# Fitting a nanobody to a Novosphingobium DUF1905 protein

The target is a DUF1905 domain-containing protein from Novosphingobium: MSEREEVTFTGKVWIWQARSGEKPMRWFFVSITGAPAAELKLASLGLTAGFGSLAVRATIGTTTWRTSIFPQRETGGWLLPLKAQVRKREKIEEGSQINVSLEI

The starting binder is a nanobody: EVQLVESGGGLVQPGRSLTLSCAASGSLDSDYVVGWYRQAPGKQRELVAAILPDIINYADSVKGRFTISRDNAKNSIYLQMNSLRPEDTALYYCARDLLFDPGNIYWGQGTQVTVSS

This is the structural model for those sequences.
Amino acid sequence: MSEREEVTFTGKVWIWQARSGEKPMRWFFVSITGAPAAELKLASLGLTAGFGSLAVRATIGTTTWRTSIFPQRETGGWLLPLKAQVRKREKIEEGSQINVSLEI
Amino acid sequence: EVQLVESGGGLVQPGRSLTLSCAASGSLDSDYVVGWYRQAPGKQRELVAAILPDIINYADSVKGRFTISRDNAKNSIYLQMNSLRPEDTALYYCARDLLFDPGNIYWGQGTQVTVSS
Repeated sequence: MSEREEVTFTGKVWIWQARSGEKPMRWFFVSITGAPAAELKLASLGLTAGFGSLAVRATIGTTTWRTSIFPQRETGGWLLPLKAQVRKREKIEEGSQINVSLEI
Repeated sequence: EVQLVESGGGLVQPGRSLTLSCAASGSLDSDYVVGWYRQAPGKQRELVAAILPDIINYADSVKGRFTISRDNAKNSIYLQMNSLRPEDTALYYCARDLLFDPGNIYWGQGTQVTVSS
């Protein structure tokens, strides 16, 4: 098992909500900016997948899962989506301040 | 299983515009990132534009000229291409991948765009 890089940050959870047909759709995200984002940009060279995404293994509290981060051009950073299972396990809500560790 | 069908390609003169459309047979809405790639002869497939729920990313080479949009009610995404140049000539693919579970990008069949005098 090779551990190439680990990046840690703190972020505030925010919601994007769309009106799509009859059902509202809600996504939970945390934005990655500053020094962690720069580290991830460098680590992503040659490793990005579809839509500029970078596959990561994410850890919040006691929960570790595989996911991707996506470029957020407006900030020069990255966007980490938070799926419902993780939010339920770690009791994450809109506005939660969370500590995140990402392994590449 | 989702099928993606692109349309709107063709032969156009430099400086002109085209609109590409992509209709999906399945849902494109809540858990997908969607977008457009292109592949010119002898080159690798490259990202042109991507749309997450509220964040839009463009390749530097098309920024300011191309606009991606998404109509979830019609299960479609669009690429408005303005000020076309010969280097935009390529087979254009609609694509989608899962937002939360990466690695299985789905591709359309592609629509040819040729920009030539």

The target site is rich in aromatic residues. Its strands carry W16, W27, F29 and F70, while its loops supply F51, R73 and the E22–M25 stretch. The nanobody meets them with its binding loops, CDR1, CDR2 and CDR3, and part of its framework. Numbering is sequential along each chain, not by an antibody scheme.

All structures and binding effects here are computed, not measured. Each mutant is built from the running best, initially the starting binder, and compared with it.

## The aromatic patch and its edges

The first mutant combines D29V, V33W and P53F, and is predicted to bind more weakly. In CDR1, D29 only grazes the target, but V33 rests on target F51 and F70. In CDR2, P53 fits against target W16, W27 and F29. The mutant has no reliable pose, perhaps because the large new rings crowd the target's own.

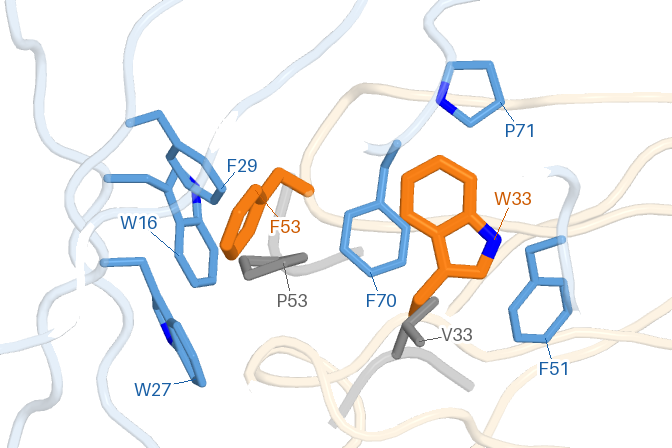
P53F and V33W beside target W16, W27, F51 and F70, with old side chains gray, new ones orange and target residues blue. Each close-up shows one of several predicted models, with close polar atoms joined by dashes; the discussion ignores those that don't recur across predictions.

With L52M and F100Q, computed binding goes down. CDR2's L52 lies against target F70, and CDR3's F100 against target W27, P81, L82 and K83. The mutant cannot be placed with confidence. A polar amide seems a poor substitute for the broad F100 ring, though neither change is tested alone.

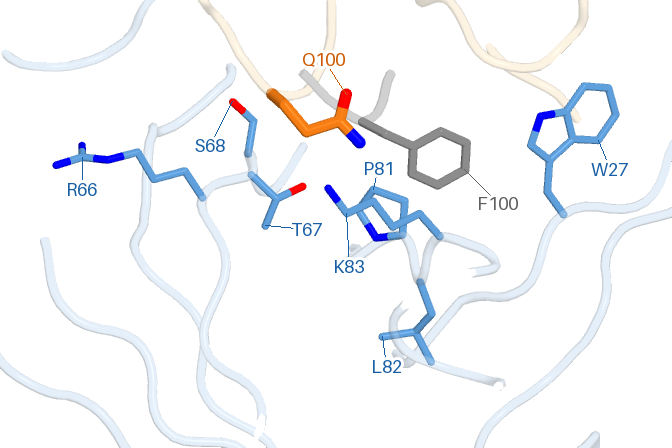
F100Q laid onto the earlier pose, near target W27, P81 and K83.

A95F has a negative predicted effect. At the base of CDR3, A95 just brushes target F51, and with phenylalanine the pose becomes uncertain. There may be too little room here for a ring.

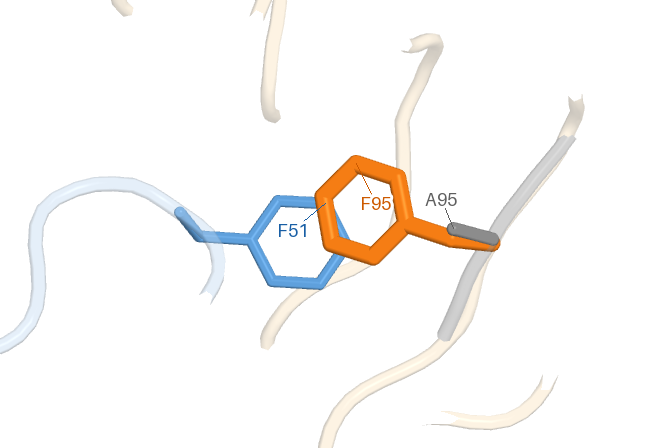
A95F laid onto the earlier pose, beside target F51.

D54G is predicted to bind far more tightly and becomes the running best. This CDR2 aspartate sits against target W16, which glycine hardly reaches, so added contact is not the explanation. Glycine may avoid the cost of stripping water from a charge beside the tryptophan, or let the loop turn more easily.

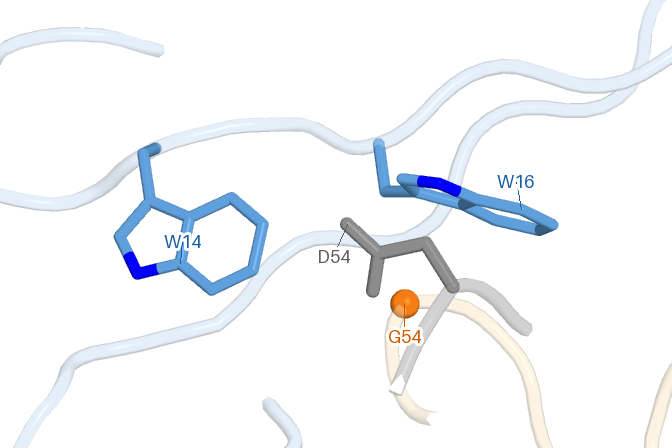
D54G beside target W14 and W16.

## CDR1 beside target W27

D31R leaves computed binding about the same and is not kept. Binder D31 hydrogen-bonds to target W27, whereas arginine lies along target M25 and W27. Binder S30 gains a hydrogen bond to W27 and contact with target W16, while binder L99 leaves target P81. The gains and losses may cancel.

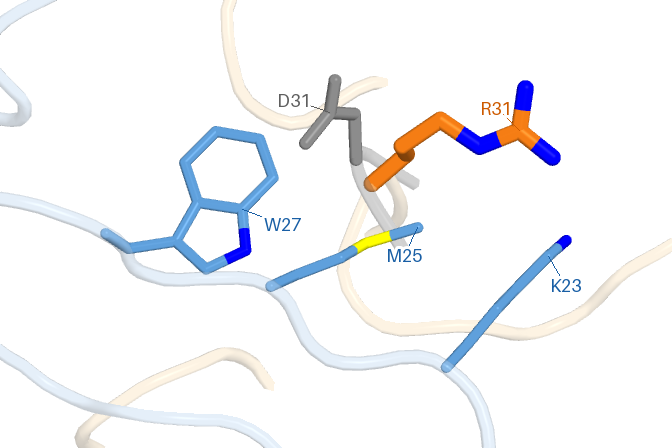
D31R beside target K23, M25 and W27.

D31L, at the same position, is far inferior by the score. Leucine cannot make the hydrogen bond and scarcely reaches target W27, and binder L99 again leaves target P81. Unlike arginine, it seems to offer nothing in exchange.

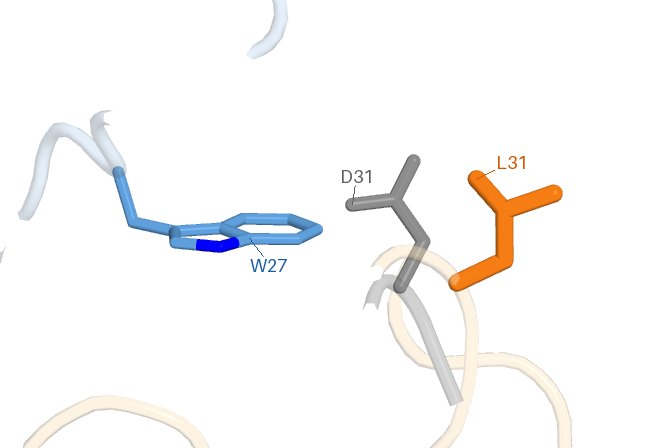
D31L beside target W27.

## CDR3 and the neighboring loops

Combining N57Y, D97F and F100Q sends computed binding sharply down. CDR2's N57 hydrogen-bonds to the backbone of target P71 and R73. In CDR3, D97 meets target F51, and F100 covers target W27, P81 and K83. No dependable pose emerges, plausibly because several separate anchors are disturbed at once.

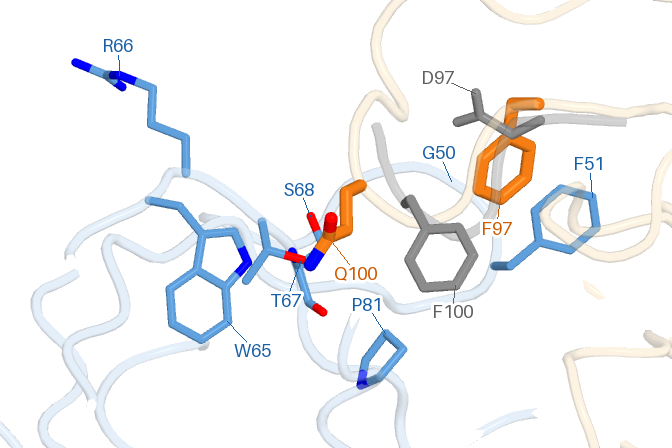
F100Q and D97F laid onto the earlier pose, near target F51, S68 and P81.

With S30R, D97A and L99I, the modelled interface improves, and all three changes join D54G in the running best. Binder position 30 only skims target M25 and W27 before and after. A97 keeps the contact with target F51 without holding a charge against its ring, a likely benefit. I99 stays on target F70 and trades target P81 for W27.

Nearby, binder A95 settles onto target F51, while binder A50 and V33 lose contact with F51 and F70 respectively. Binder D31 swaps its hydrogen bond to W27 for packing. No single change can take the credit.

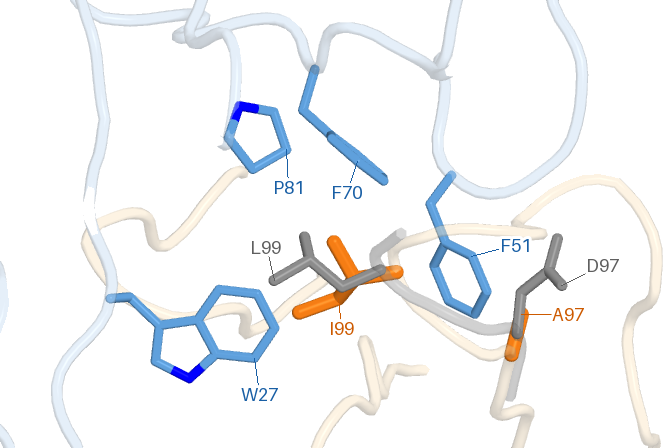
L99I and D97A among target W27, F51, F70 and P81.

The F100P and P102L mutant is predicted to bind much more weakly. Binder position 100 gives up target W27, P81 and K83 for T67. Further along CDR3, P102 sits on target S53, S68 and F70 and shares a backbone hydrogen bond with target G50. Leucine keeps the packing but loses the bond, so moving the proline may reshape the loop.

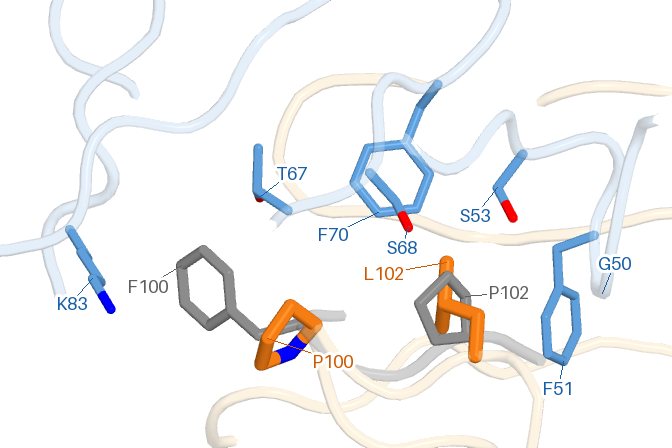
P102L and F100P near target G50, T67, F70 and K83.

For D31F, G35I and N57W, the predicted effect is strongly negative. The nanobody adopts a different pose. Its position 31 loses target W27, and position 35 in CDR1 goes from grazing target F51 to grazing W16. W57 lies on target M25 and W27, abandoning the hydrogen bonds to target P71 and R73. The added bulk may not fit the earlier arrangement.

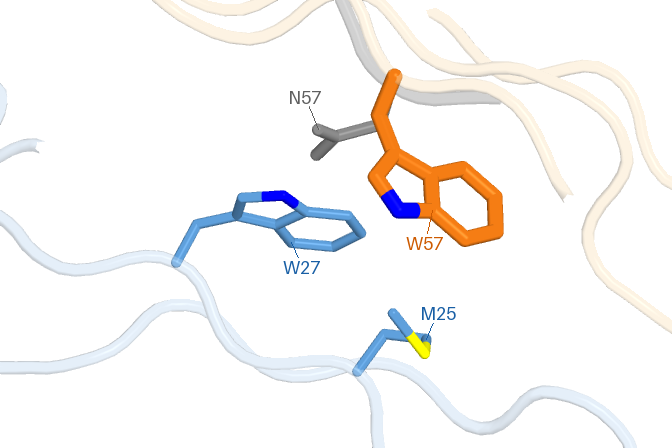
N57W near target M25 and W27, with the old binder laid onto the new pose.

Pairing F100V with P102L makes the modelled interface deteriorate badly. Valine finds no lasting contact, probably being too short to reach the ring's partners, target W27, P81 and K83. Leucine retains target S53 and F70 but loses S68 and the bond to G50.

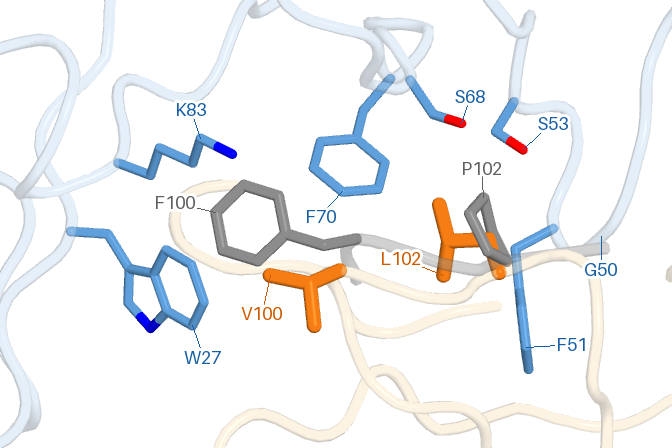
P102L and F100V near target W27, G50, F70 and K83.

## CDR2, from target R73 to the tryptophans

N57E with G103P is far inferior by the score. Glutamate keeps the packing and backbone hydrogen bond at target R73 but loses the bond to P71, perhaps because its side chain lacks asparagine's hydrogen donor. In CDR3, proline loses G103's faint contact with target A49 and G50 and may strain the loop.

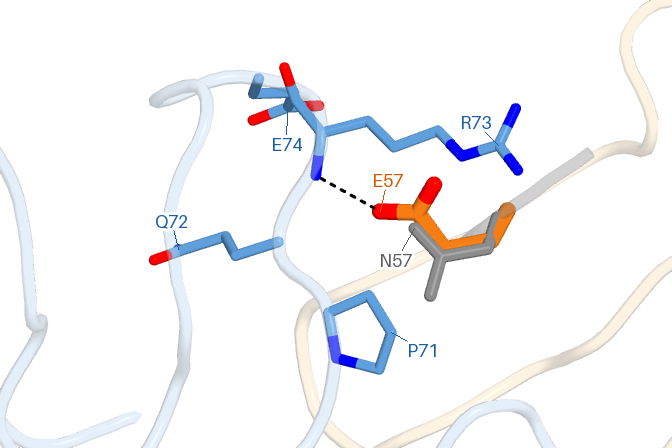
N57E beside target P71, Q72, R73 and E74.

Computed binding drops steeply with G54H, R96S and A97V. Histidine presses on target W14 and W16, which glycine only skims. In CDR3, position 96 remains at the fringe of target F51, while V97 touches target F70 as well as F51. However, binder A95 loses F51 and binder F100 loses target W27, suggesting that the new contacts displace useful ones.

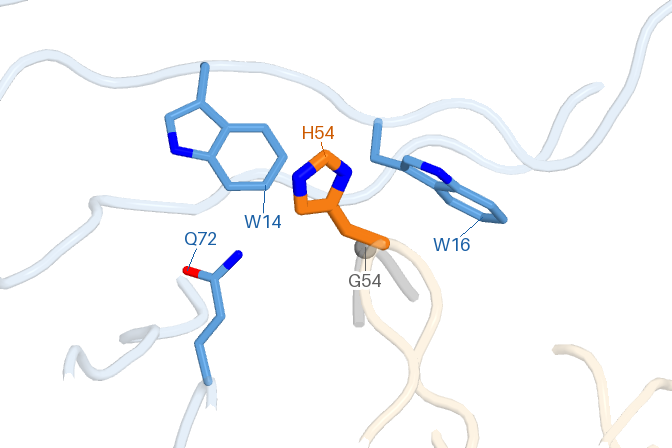
G54H beside target W14, W16 and Q72.

P53L, P102L and I105Y together have a large negative predicted effect. L53 keeps proline's partners, target W16, W27 and F29, and Y105 in CDR3 adds target F51 to an existing contact with G50. But L102 again lacks the backbone bond to G50, and binder F100 slips off target W27. Those losses may outweigh the extra packing.

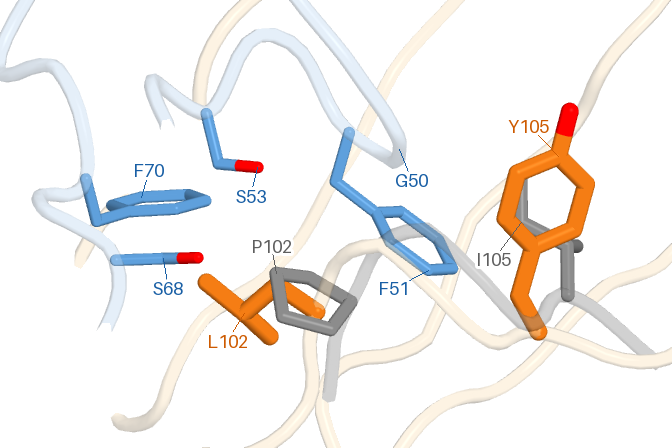
P102L and I105Y near target G50, F51, S68 and F70.

The D31R and L52M mutant is predicted to bind more tightly and becomes the running best. Flexible, nonpolar methionine keeps leucine's contact with target F70 and also reaches F29. Binder position 31 shifts from target W27 to M25, while binder R30 gains a salt bridge with target E22 and packing against W16 and M25. D31R alone was roughly neutral when position 30 was serine, so the gain could come from methionine, the paired arginines or both.

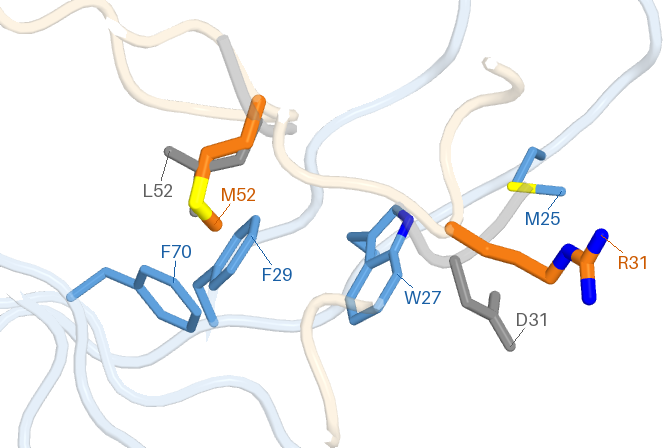
L52M and D31R among target M25, W27, F29 and F70.

## The binder's loop prolines

With P102Q, the modelled interface deteriorates greatly. Glutamine still touches target S53 and F70 but loses S68 and the backbone bond to G50. Binder V33 and I105 also come away from target F70 and F51 respectively. This single change isolates the proline, whose ring probably holds the backbone in position for that bond.

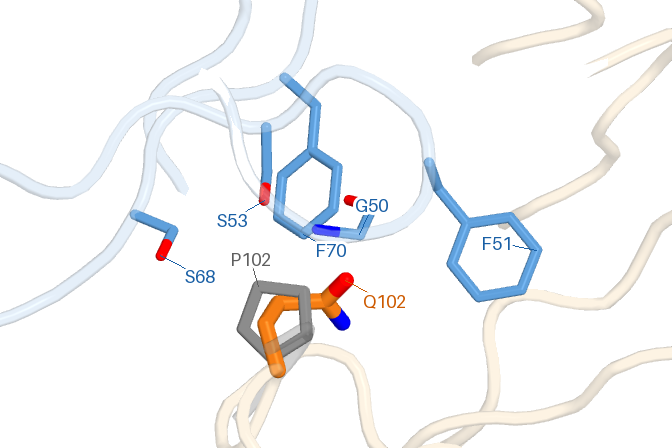
P102Q beside target G50, S53, S68 and F70.

The P53T, Y58G and A95M mutant is predicted to bind far more weakly. Binder P53 nestles among target W16, W27 and F29, Y58 in CDR2 brushes target R73, and A95 rests on target F51. With no trustworthy new pose, a loosened CDR2 and crowding at F51 are only possible explanations.

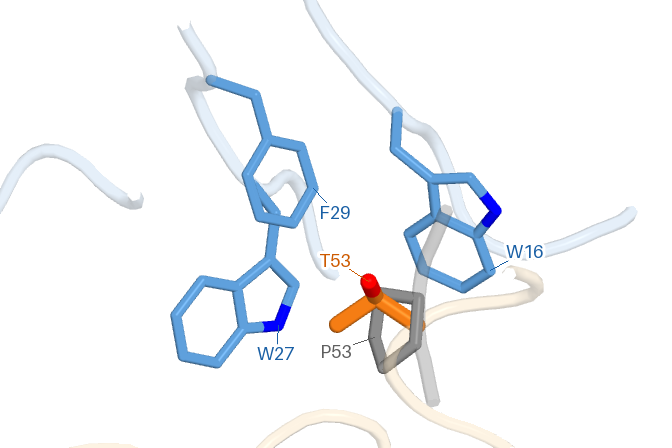
P53T laid onto the earlier pose, among target W16, W27 and F29.

With R31G, G35A and P102T, computed binding goes down substantially. Glycine loses target M25, and binder R30 loses target W16, its salt bridge to E22 and a backbone hydrogen bond to W27. A35 makes fuller contact with target F51. T102 hydrogen-bonds to target S53 and S68 but no longer to G50. The new contacts apparently fail to make up for the old.

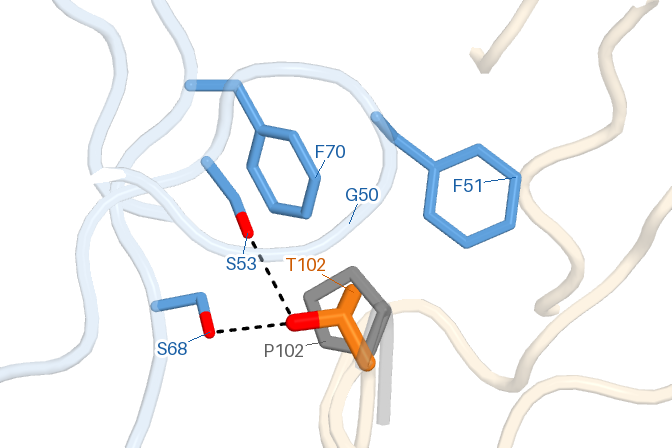
P102T beside target G50, F51, S53, S68 and F70.

## The whole interface

The best design overall carries S30R, D31R, L52M, D54G, D97A and L99I. It has a confidently modelled interface and is predicted to bind far more tightly than the start.

Its sequence is: EVQLVESGGGLVQPGRSLTLSCAASGSLDRRYVVGWYRQAPGKQRELVAAIMPGIINYADSVKGRFTISRDNAKNSIYLQMNSLRPEDTALYYCARALIFDPGNIYWGQGTQVTVSS

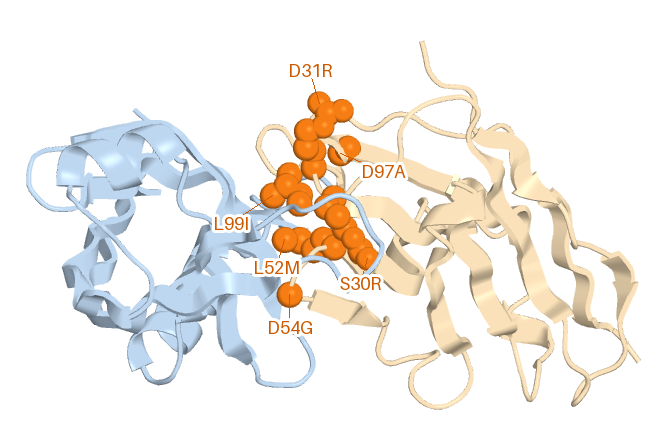
The final complex, with the target pale blue, the binder pale orange and side chains that differ from the start as orange spheres.

The predictions favor a binder that covers the target's aromatic rings with mostly modest, nonpolar side chains. Binder V33, A95 and A97 surround target F51, helped by framework Y37 and L47, which were not varied. Binder M52, P53 and I99 cover the patch formed by target W16, W27, F29 and F70. A large ring appears useful at binder position 100, though F100 was only ever replaced alongside other changes.

The clearest preferences in the binder are glycine at 54 and proline at 102, where every replacement loses the backbone bond to target G50. At the edges, combined changes point to asparagine at 57 for the target's P71–R73 backbone, and arginines at 30 and 31 facing target E22 and M25.

The predictions argue against aspartate at binder position 54, leucine at 31 and a large side chain at 95. More generally, they disfavor adding bulk at the expense of existing hydrogen bonds to the target's backbone.